# Substitutions in a Minibinder against a FLYWCH-Type Domain Protein

The target was a FLYWCH-type domain-containing protein from Flavobacteriaceae; the chain used may be one domain of it.

Target sequence: MVIEIRVLYNERIYIYLLTIIISLFSFQIKTTQKVFICKSTSSKRYHYKKTCRGLNRCKAEIKETTLKKAEKFGRTLCKLENK

The binder was a 75-residue minibinder.

Starting design: PHEFVRAVRRALRGASEEEAKDIIRDAIDIVREEGVPSSTVAEVIRAINRWQDENGVDSNEIFDLKDRLIDAAPN

A model of the two together, with the target as the first chain:
């Protein structure tokens, strides 16, 4: 009786551990940060706020994207955002 | 991944804007077909950025092609 219950609990623990691992992957995906970039090649930065002063001289479209995607474009954090 | 990035860099040397667009379209197909990882795609994007800086190219179409190239890679 106890042995059979322990076998069932071990299987459920394995399923819970797999679910936790999958949820941790989901957490990473859901923590995607939104940022803003100026759609000009002369602009090399990304910004957390659309109102960042570093975007004041943007004459192209300001595009909302994800942090990961902005980094894949080769953008770096605007220094005015370091506070 | 080295050889893919090298091939793109070599192809971009002296490329016109129209040639660069064709090179990037071909790269998108390769990334999709072979599952090129996003770290390798990031190297290709940096090569395109360098080509754009060297040639003064700032077009919406090149931006959109880079966007599609980034999206072609698995995460």
């Amino acid at each position: 009786m106890v042995i059979e219950i322990r076998v069932l609990y071990n299987e459920r623990i394995y399923i819970y551990l797999l679910t936790i691992i999958i949820s941790l992957f989901s957490f990473q995906i859901k923590t995607t940060q939104k940022v803003f970039i100026c759609k000009s090649t002369s602009s090399k930065r990304y910004h957390y706020k659309k109102t960042c002063r570093g975007l004041n001289r943007c004459k192209a479209e300001i595009k909302e994207t994800t942090l990961k995607k902005a980094e894949k474009f080769g953008r770096t954090l605007c220094k005015l955002e370091n506070k | 991944p080295h050889e893919f990035v090298r091939a793109v860099r070599r192809a971009l040397r002296g490329a016109s804007e129209e040639e660069a667009k064709d090179i990037i379209r071909d790269a998108i197909d390769i990334v999709r077909e072979e599952g090129v990882p996003s770290s390798t795609v990031a190297e290709v994007i940096r090569a395109i950025n360098r080509w754009q800086d060297e040639n003064g190219v700032d077009s919406n179409e090149i931006f959109d092609l880079k966007d599609r190239l980034i999206d072609a890679a698995p995460n």

All structures and binding outcomes described here were computed; none was measured in the laboratory.

The starting design sat on a lysine-rich surface of the target, using its helices 3 and 4 and the loop between them. On helix 3, binder S38 hydrogen-bonded to target K72, I45 packed against F73, N49 hydrogen-bonded to the backbone of F73, Q52 lay against T41, and D53 formed a salt bridge with K44. In the loop, the backbone of V57 hydrogen-bonded to T41, while D58 bonded to S40 and T41. On helix 4, F63 packed among I37, K39, K63 and F73. D64 paired with K39, D67 and D71 both paired with K69, and K66 and I70 packed on F73, with I70 also reaching K69 and K72.

Each design below was compared with the baseline, meaning the best design so far.

1. The first substitution was D67E, on helix 4. D67 formed a salt bridge with target K69 and packed on F73. The predicted call was that D67E did nothing appreciable to binding, and the baseline was kept. In the model, E67 held K69 and F73 and added a salt bridge with K63, while I70 lost its packing on K69. The gain and the loss may have offset each other.

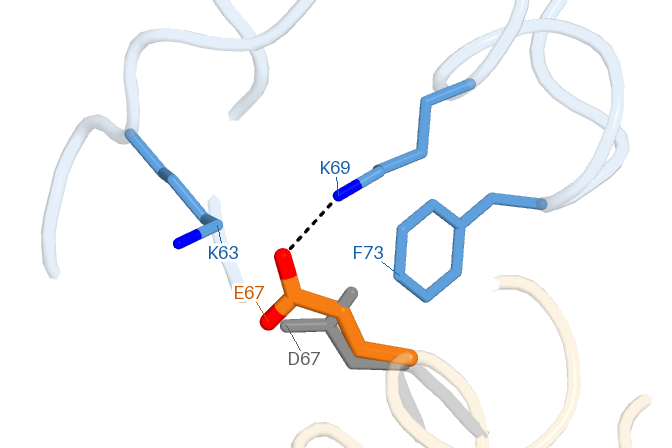
D67E, with the old side chain in gray, the new one in orange and target residues K63, K69 and F73 in blue. Only one of the repeated predictions is pictured each time, with dashes for its possible hydrogen bonds; only those that persist from model to model count as bonds in the text.

2. The next design carried N60H, at a helix 4 position that made only marginal contact with target K39. This substitution was predicted to make the binder bind the target far worse, so N60 stayed. The model gave no reliable placement for the variant. N60 had little contact to lose, so the contacts do not explain the size of the drop.

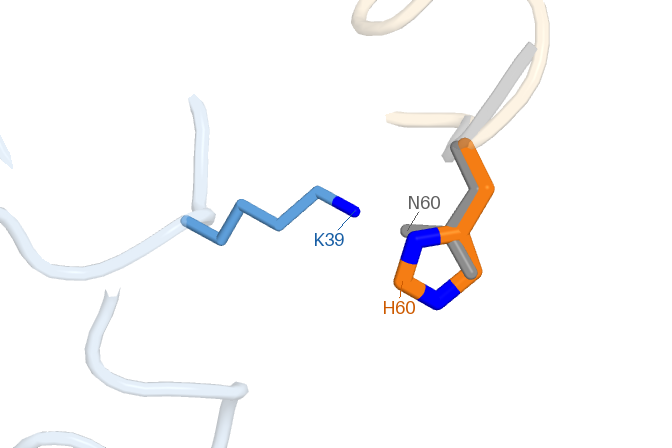
N60H laid onto the earlier design's pose, near target residue K39.

3. Two helix 3 substitutions were made together, S38E and Q52E. S38 hydrogen-bonded to target K72, and Q52 packed on T41. The pair was predicted to improve affinity for the target, and both were carried into the baseline. E38 now formed a salt bridge with K72, and E52 kept its packing on T41, although D58 lost one hydrogen bond to T41. Added negative charge probably suited this lysine-rich surface, but the two contributions were not separated.

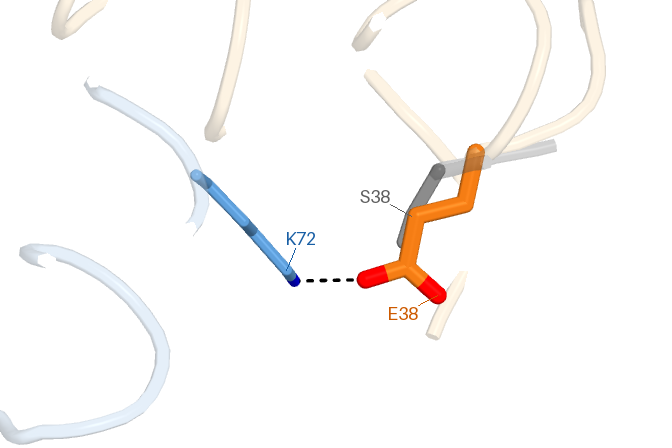
S38E, with target residue K72.

4. F63T replaced the phenylalanine on helix 4 that packed against target I37, K39, K63 and F73. Within the binder, this change was predicted to decrease affinity for the target by a wide margin, and F63 was retained. No dependable pose was obtained. Threonine is much smaller and not aromatic, so it probably could not fill the space among those four residues.

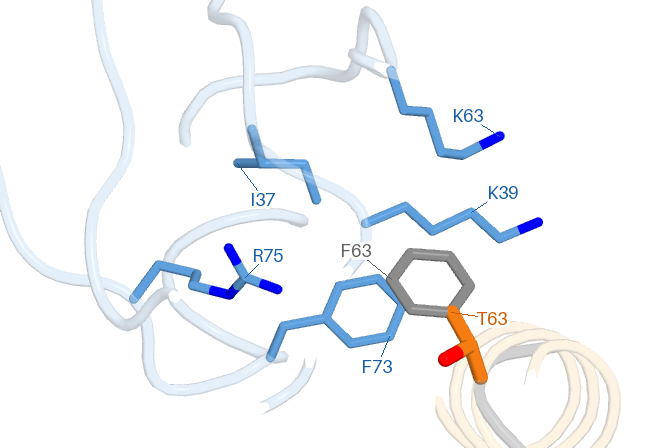
F63T laid onto the earlier design's pose, with target residues I37, K39, K63, F73 and R75.

5. This design combined E38S, A42Q and E52M on helix 3. E38 paired with target K72, E52 packed on T41, and A42 had no steady contact. The variant's predicted affinity probably sank far below the baseline's, and none of the three was kept. Its binding position could not be modelled with confidence. Losing the charge opposite K72 may have contributed, but the three effects cannot be told apart.

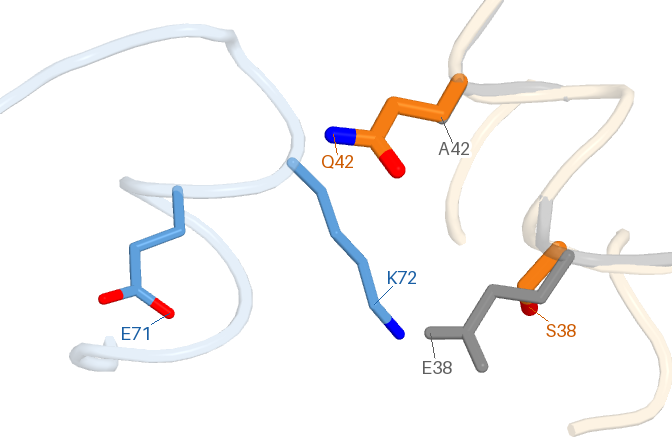
E38S and A42Q laid onto the earlier design's pose, with target residues E71 and K72.

6. E52D, D58P and I70L were introduced together. E52 packed on target T41; D58 hydrogen-bonded to S40 and to the backbone of T41, and packed on both; I70 packed on K72 and F73. The modelled variant bound the target much more loosely than the baseline, which was left unchanged. The interface could not be placed reliably. Proline has no side-chain group for hydrogen bonding, so D58P is a plausible contributor, though not an isolated one.

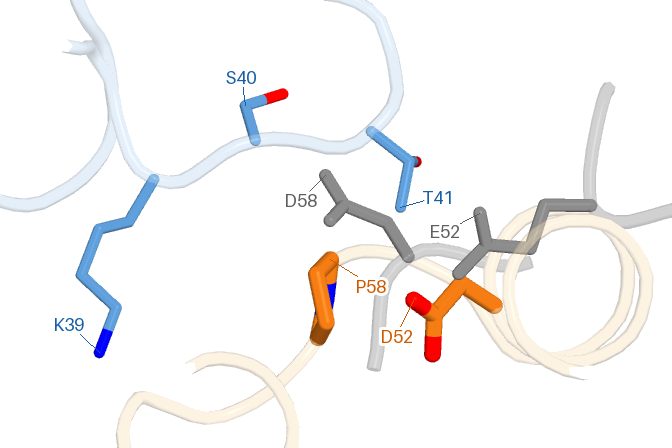
D58P and E52D, with target residues K39, S40 and T41.

7. Three helix 4 substitutions followed: N60L, K66L and D71A. N60 lay at the edge of contact with target K39, K66 packed on F73, and D71 formed a salt bridge with K69. The predicted call was a severe reduction in binding, and the baseline stood. The model settled on no trustworthy pose. Alanine cannot replace D71's charge opposite K69, which may account for part of the loss.

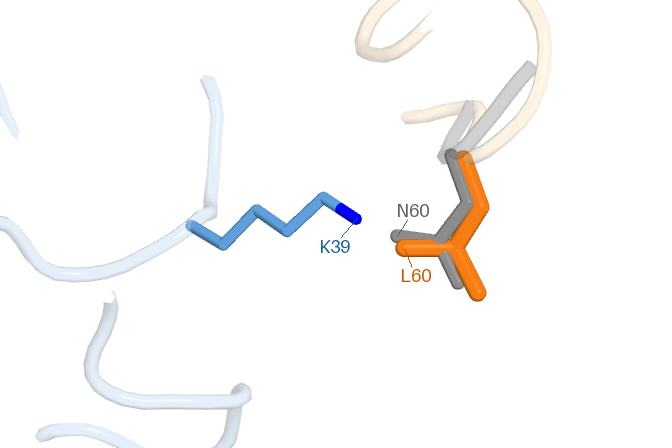
N60L laid onto the earlier design's pose, near target residue K39.

8. E38I, E52S and D53S were combined on helix 3. E38 and D53 formed salt bridges with target K72 and K44, respectively, and E52 packed on T41. Together they were predicted to make the binder bind the target far worse, and all three were dropped. No interface could be assigned with confidence. The design gave up three negative charges, two of them paired with lysines, which probably hurt.

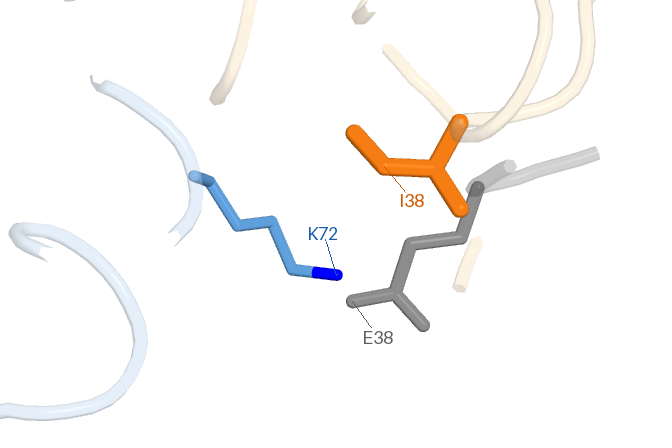
E38I, with target residue K72.

9. D67T was tested alone. D67 formed a salt bridge with target K69 and packed on F73. The substitution was predicted to weaken affinity for the target greatly, so D67 remained. The variant's pose was too uncertain to read contacts from. Threonine is uncharged and cannot form the salt bridge with K69, a likely reason for the decline.

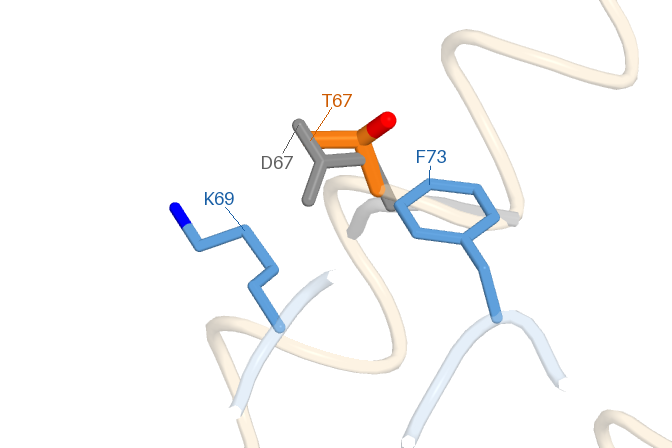
D67T, with target residues K69 and F73.

10. K66G, also on helix 4, replaced a lysine that packed on target F73. Within the binder, the change was predicted to decrease affinity for the target drastically, and K66 was kept. Again, no firm pose emerged. Glycine has no side chain to cover F73 and tends to loosen helices; either effect could have contributed.

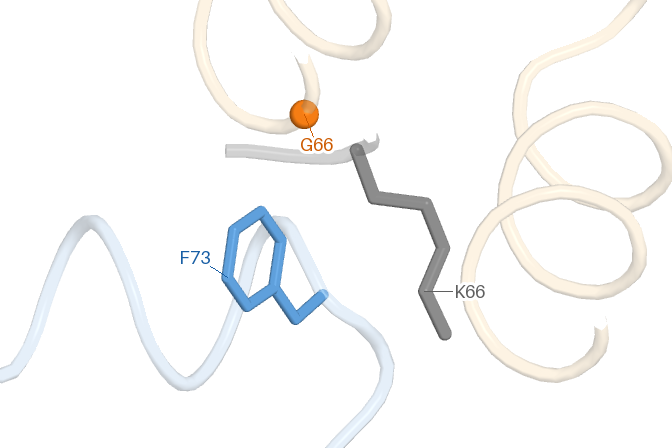
K66G, with target residue F73.

11. D67E was then tried on the baseline that already carried E38 and E52. As before, D67 paired with target K69 and packed on F73. The variant's predicted affinity probably rose above the baseline's, and E67 was carried forward. E67 formed salt bridges with both K63 and K69 and packed on K69 and F73. The longer acidic side chain probably helped by engaging a second lysine. The same substitution had made little difference in the starting design, so its value seemed to depend on its surroundings.

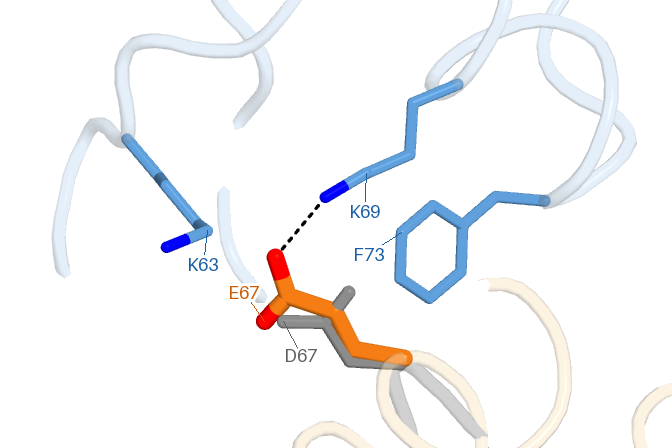
D67E on the updated baseline, with target residues K63, K69 and F73.

12. D64W replaced a helix 4 aspartate that formed a salt bridge with target K39. The modelled design bound the target far more loosely than the baseline, and D64 was retained. The variant had no well-defined pose. Tryptophan is bulky and uncharged, so it could not preserve the pairing with K39.

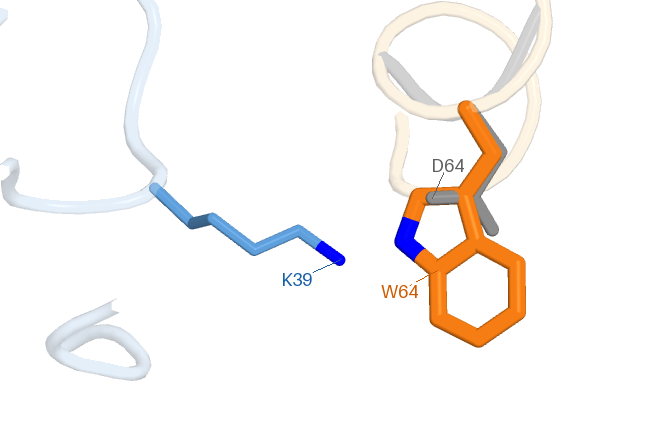
D64W laid onto the earlier design's pose, with target residue K39.

13. E3W on helix 1 was combined with E18D and E33R on helix 2. None of the original residues had a steady contact with the target. The predicted call was enhanced binding, and all three substitutions joined the baseline. The new residues made no steady target contact either. The interface contacts therefore do not explain the gain, and it cannot be assigned to any one of the three.

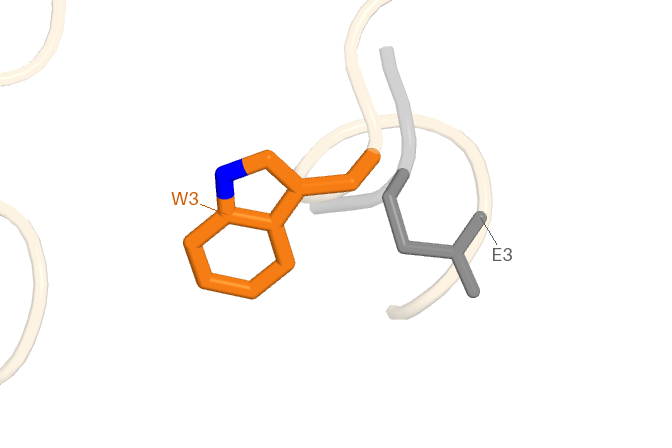
E3W, with no target residue close enough to be drawn.

14. F63H and E67D were made together on helix 4. F63 packed on target I37, K39, K63 and F73; E67 paired with K63 and K69 and packed on K69 and F73. The two were predicted to make the binder bind the target far worse, and neither was kept. No credible pose was found. Aspartate at 67 had been tolerated in earlier baselines, so the loss of the larger, more hydrophobic phenylalanine is the likelier main cause.

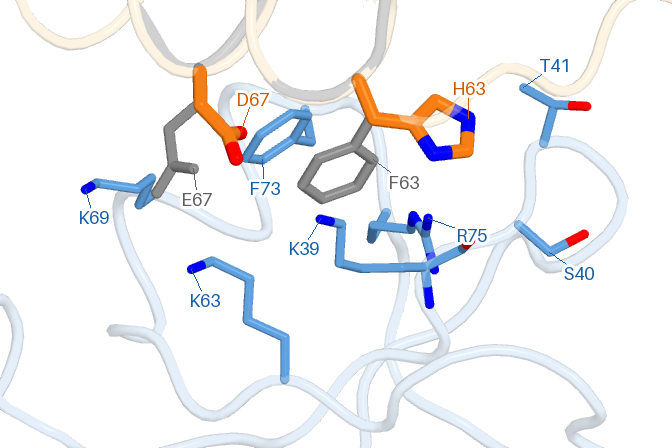
F63H and E67D laid onto the earlier design's pose, with target residues K39, S40, T41, K63, K69, F73 and R75.

15. E67A tested position 67 alone. E67 formed salt bridges with target K63 and K69 and packed on K69 and F73. The substitution was predicted to weaken affinity for the target, a clear loss but not among the largest, and E67 stayed. A67 only grazed K69 and F73. Alanine has neither the charge nor the length of glutamate, which probably explains the result.

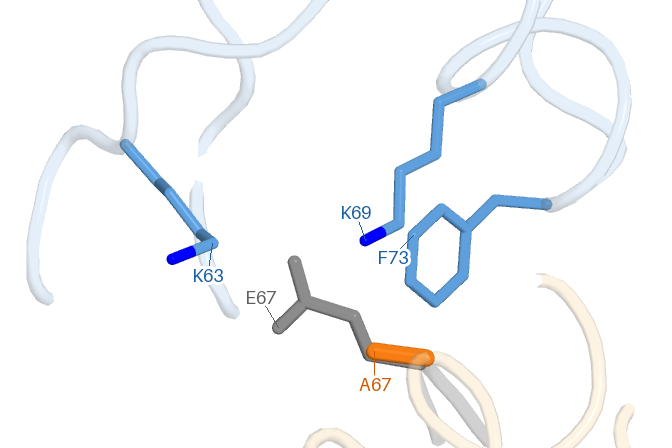
E67A, with target residues K63, K69 and F73.

16. E52S, V57H and I70G were combined. E52 packed on target T41, the backbone of V57 hydrogen-bonded to T41, and I70 packed on K72 and F73. Within the binder, these changes were predicted to decrease affinity for the target very substantially, and the baseline was unchanged. The complex could not be modelled reliably. Glycine removes I70's hydrophobic side chain, a possible but unisolated cause.

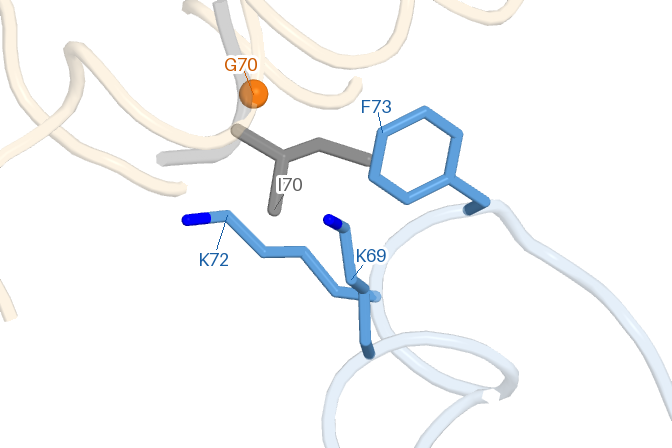
I70G, with target residues K69, K72 and F73.

17. I45M, E52R and I70G formed the last design. I45 packed on target F73, E52 on T41, and I70 on K72 and F73. The variant's predicted affinity probably sank far below the baseline's, and none of the substitutions was adopted. No pose could be relied upon. E52R also placed a positive charge on a lysine-rich surface, which may have added to the loss of I70's side chain.

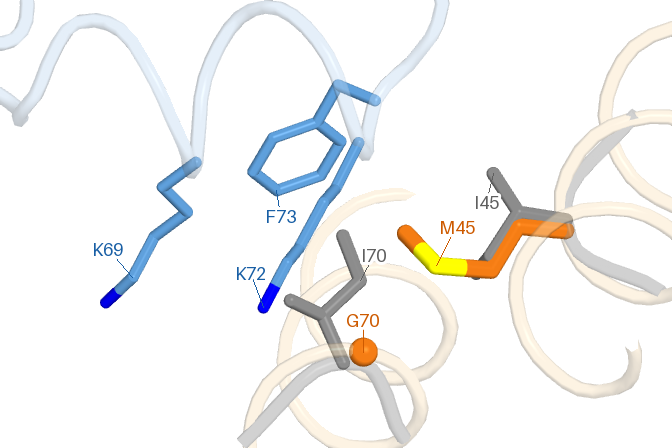
I70G and I45M laid onto the earlier design's pose, with target residues K69, K72 and F73.

The best design was therefore the baseline reached with the helix 1 and 2 substitutions. It carried S38E, Q52E, D67E, E3W, E18D and E33R, and was predicted to bind far better than the starting design.

Final design: PHWFVRAVRRALRGASEDEAKDIIRDAIDIVRREGVPESTVAEVIRAINRWEDENGVDSNEIFDLKERLIDAAPN

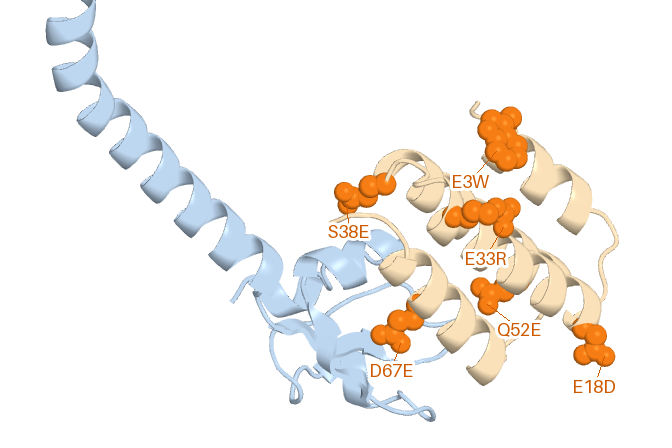
The final complex, with the target in pale blue, the binder in pale orange and the changed side chains as orange spheres.

The predictions favor a binder that meets this target's lysines with acidic side chains and covers F73 with hydrophobic ones. In the final model, binder E38 paired with target K72, D53 with K44, D64 with K39, E67 with K63 and K69, and D71 with K69. Position 67 was the best tested: glutamate equalled or surpassed aspartate, while alanine and threonine were both worse. Tryptophan at 64 was also strongly disfavored. The evidence at 38, 53 and 71 is weaker, because those residues changed only in company.

Position 63 favors phenylalanine; threonine alone was far worse, and histidine failed alongside a milder change. I45 and I70 should probably stay hydrophobic and close to their present shape, although their replacements were never tested singly. D58 is best left able to hydrogen-bond to S40 and T41, with the same caution. N49 and the backbone of V57 complete the contacts, but N49 was never varied and V57 changed only once, in a combination.

Glutamate at 52 arrived with a successful pair, and every later replacement there came within a failing group, so its own worth is unsettled. Histidine at 60 and glycine at 66 are best avoided, even though N60 made little contact. The gain from positions 3, 18 and 33 shows that predicted binding can shift without new contacts, for reasons the model's interface does not reveal.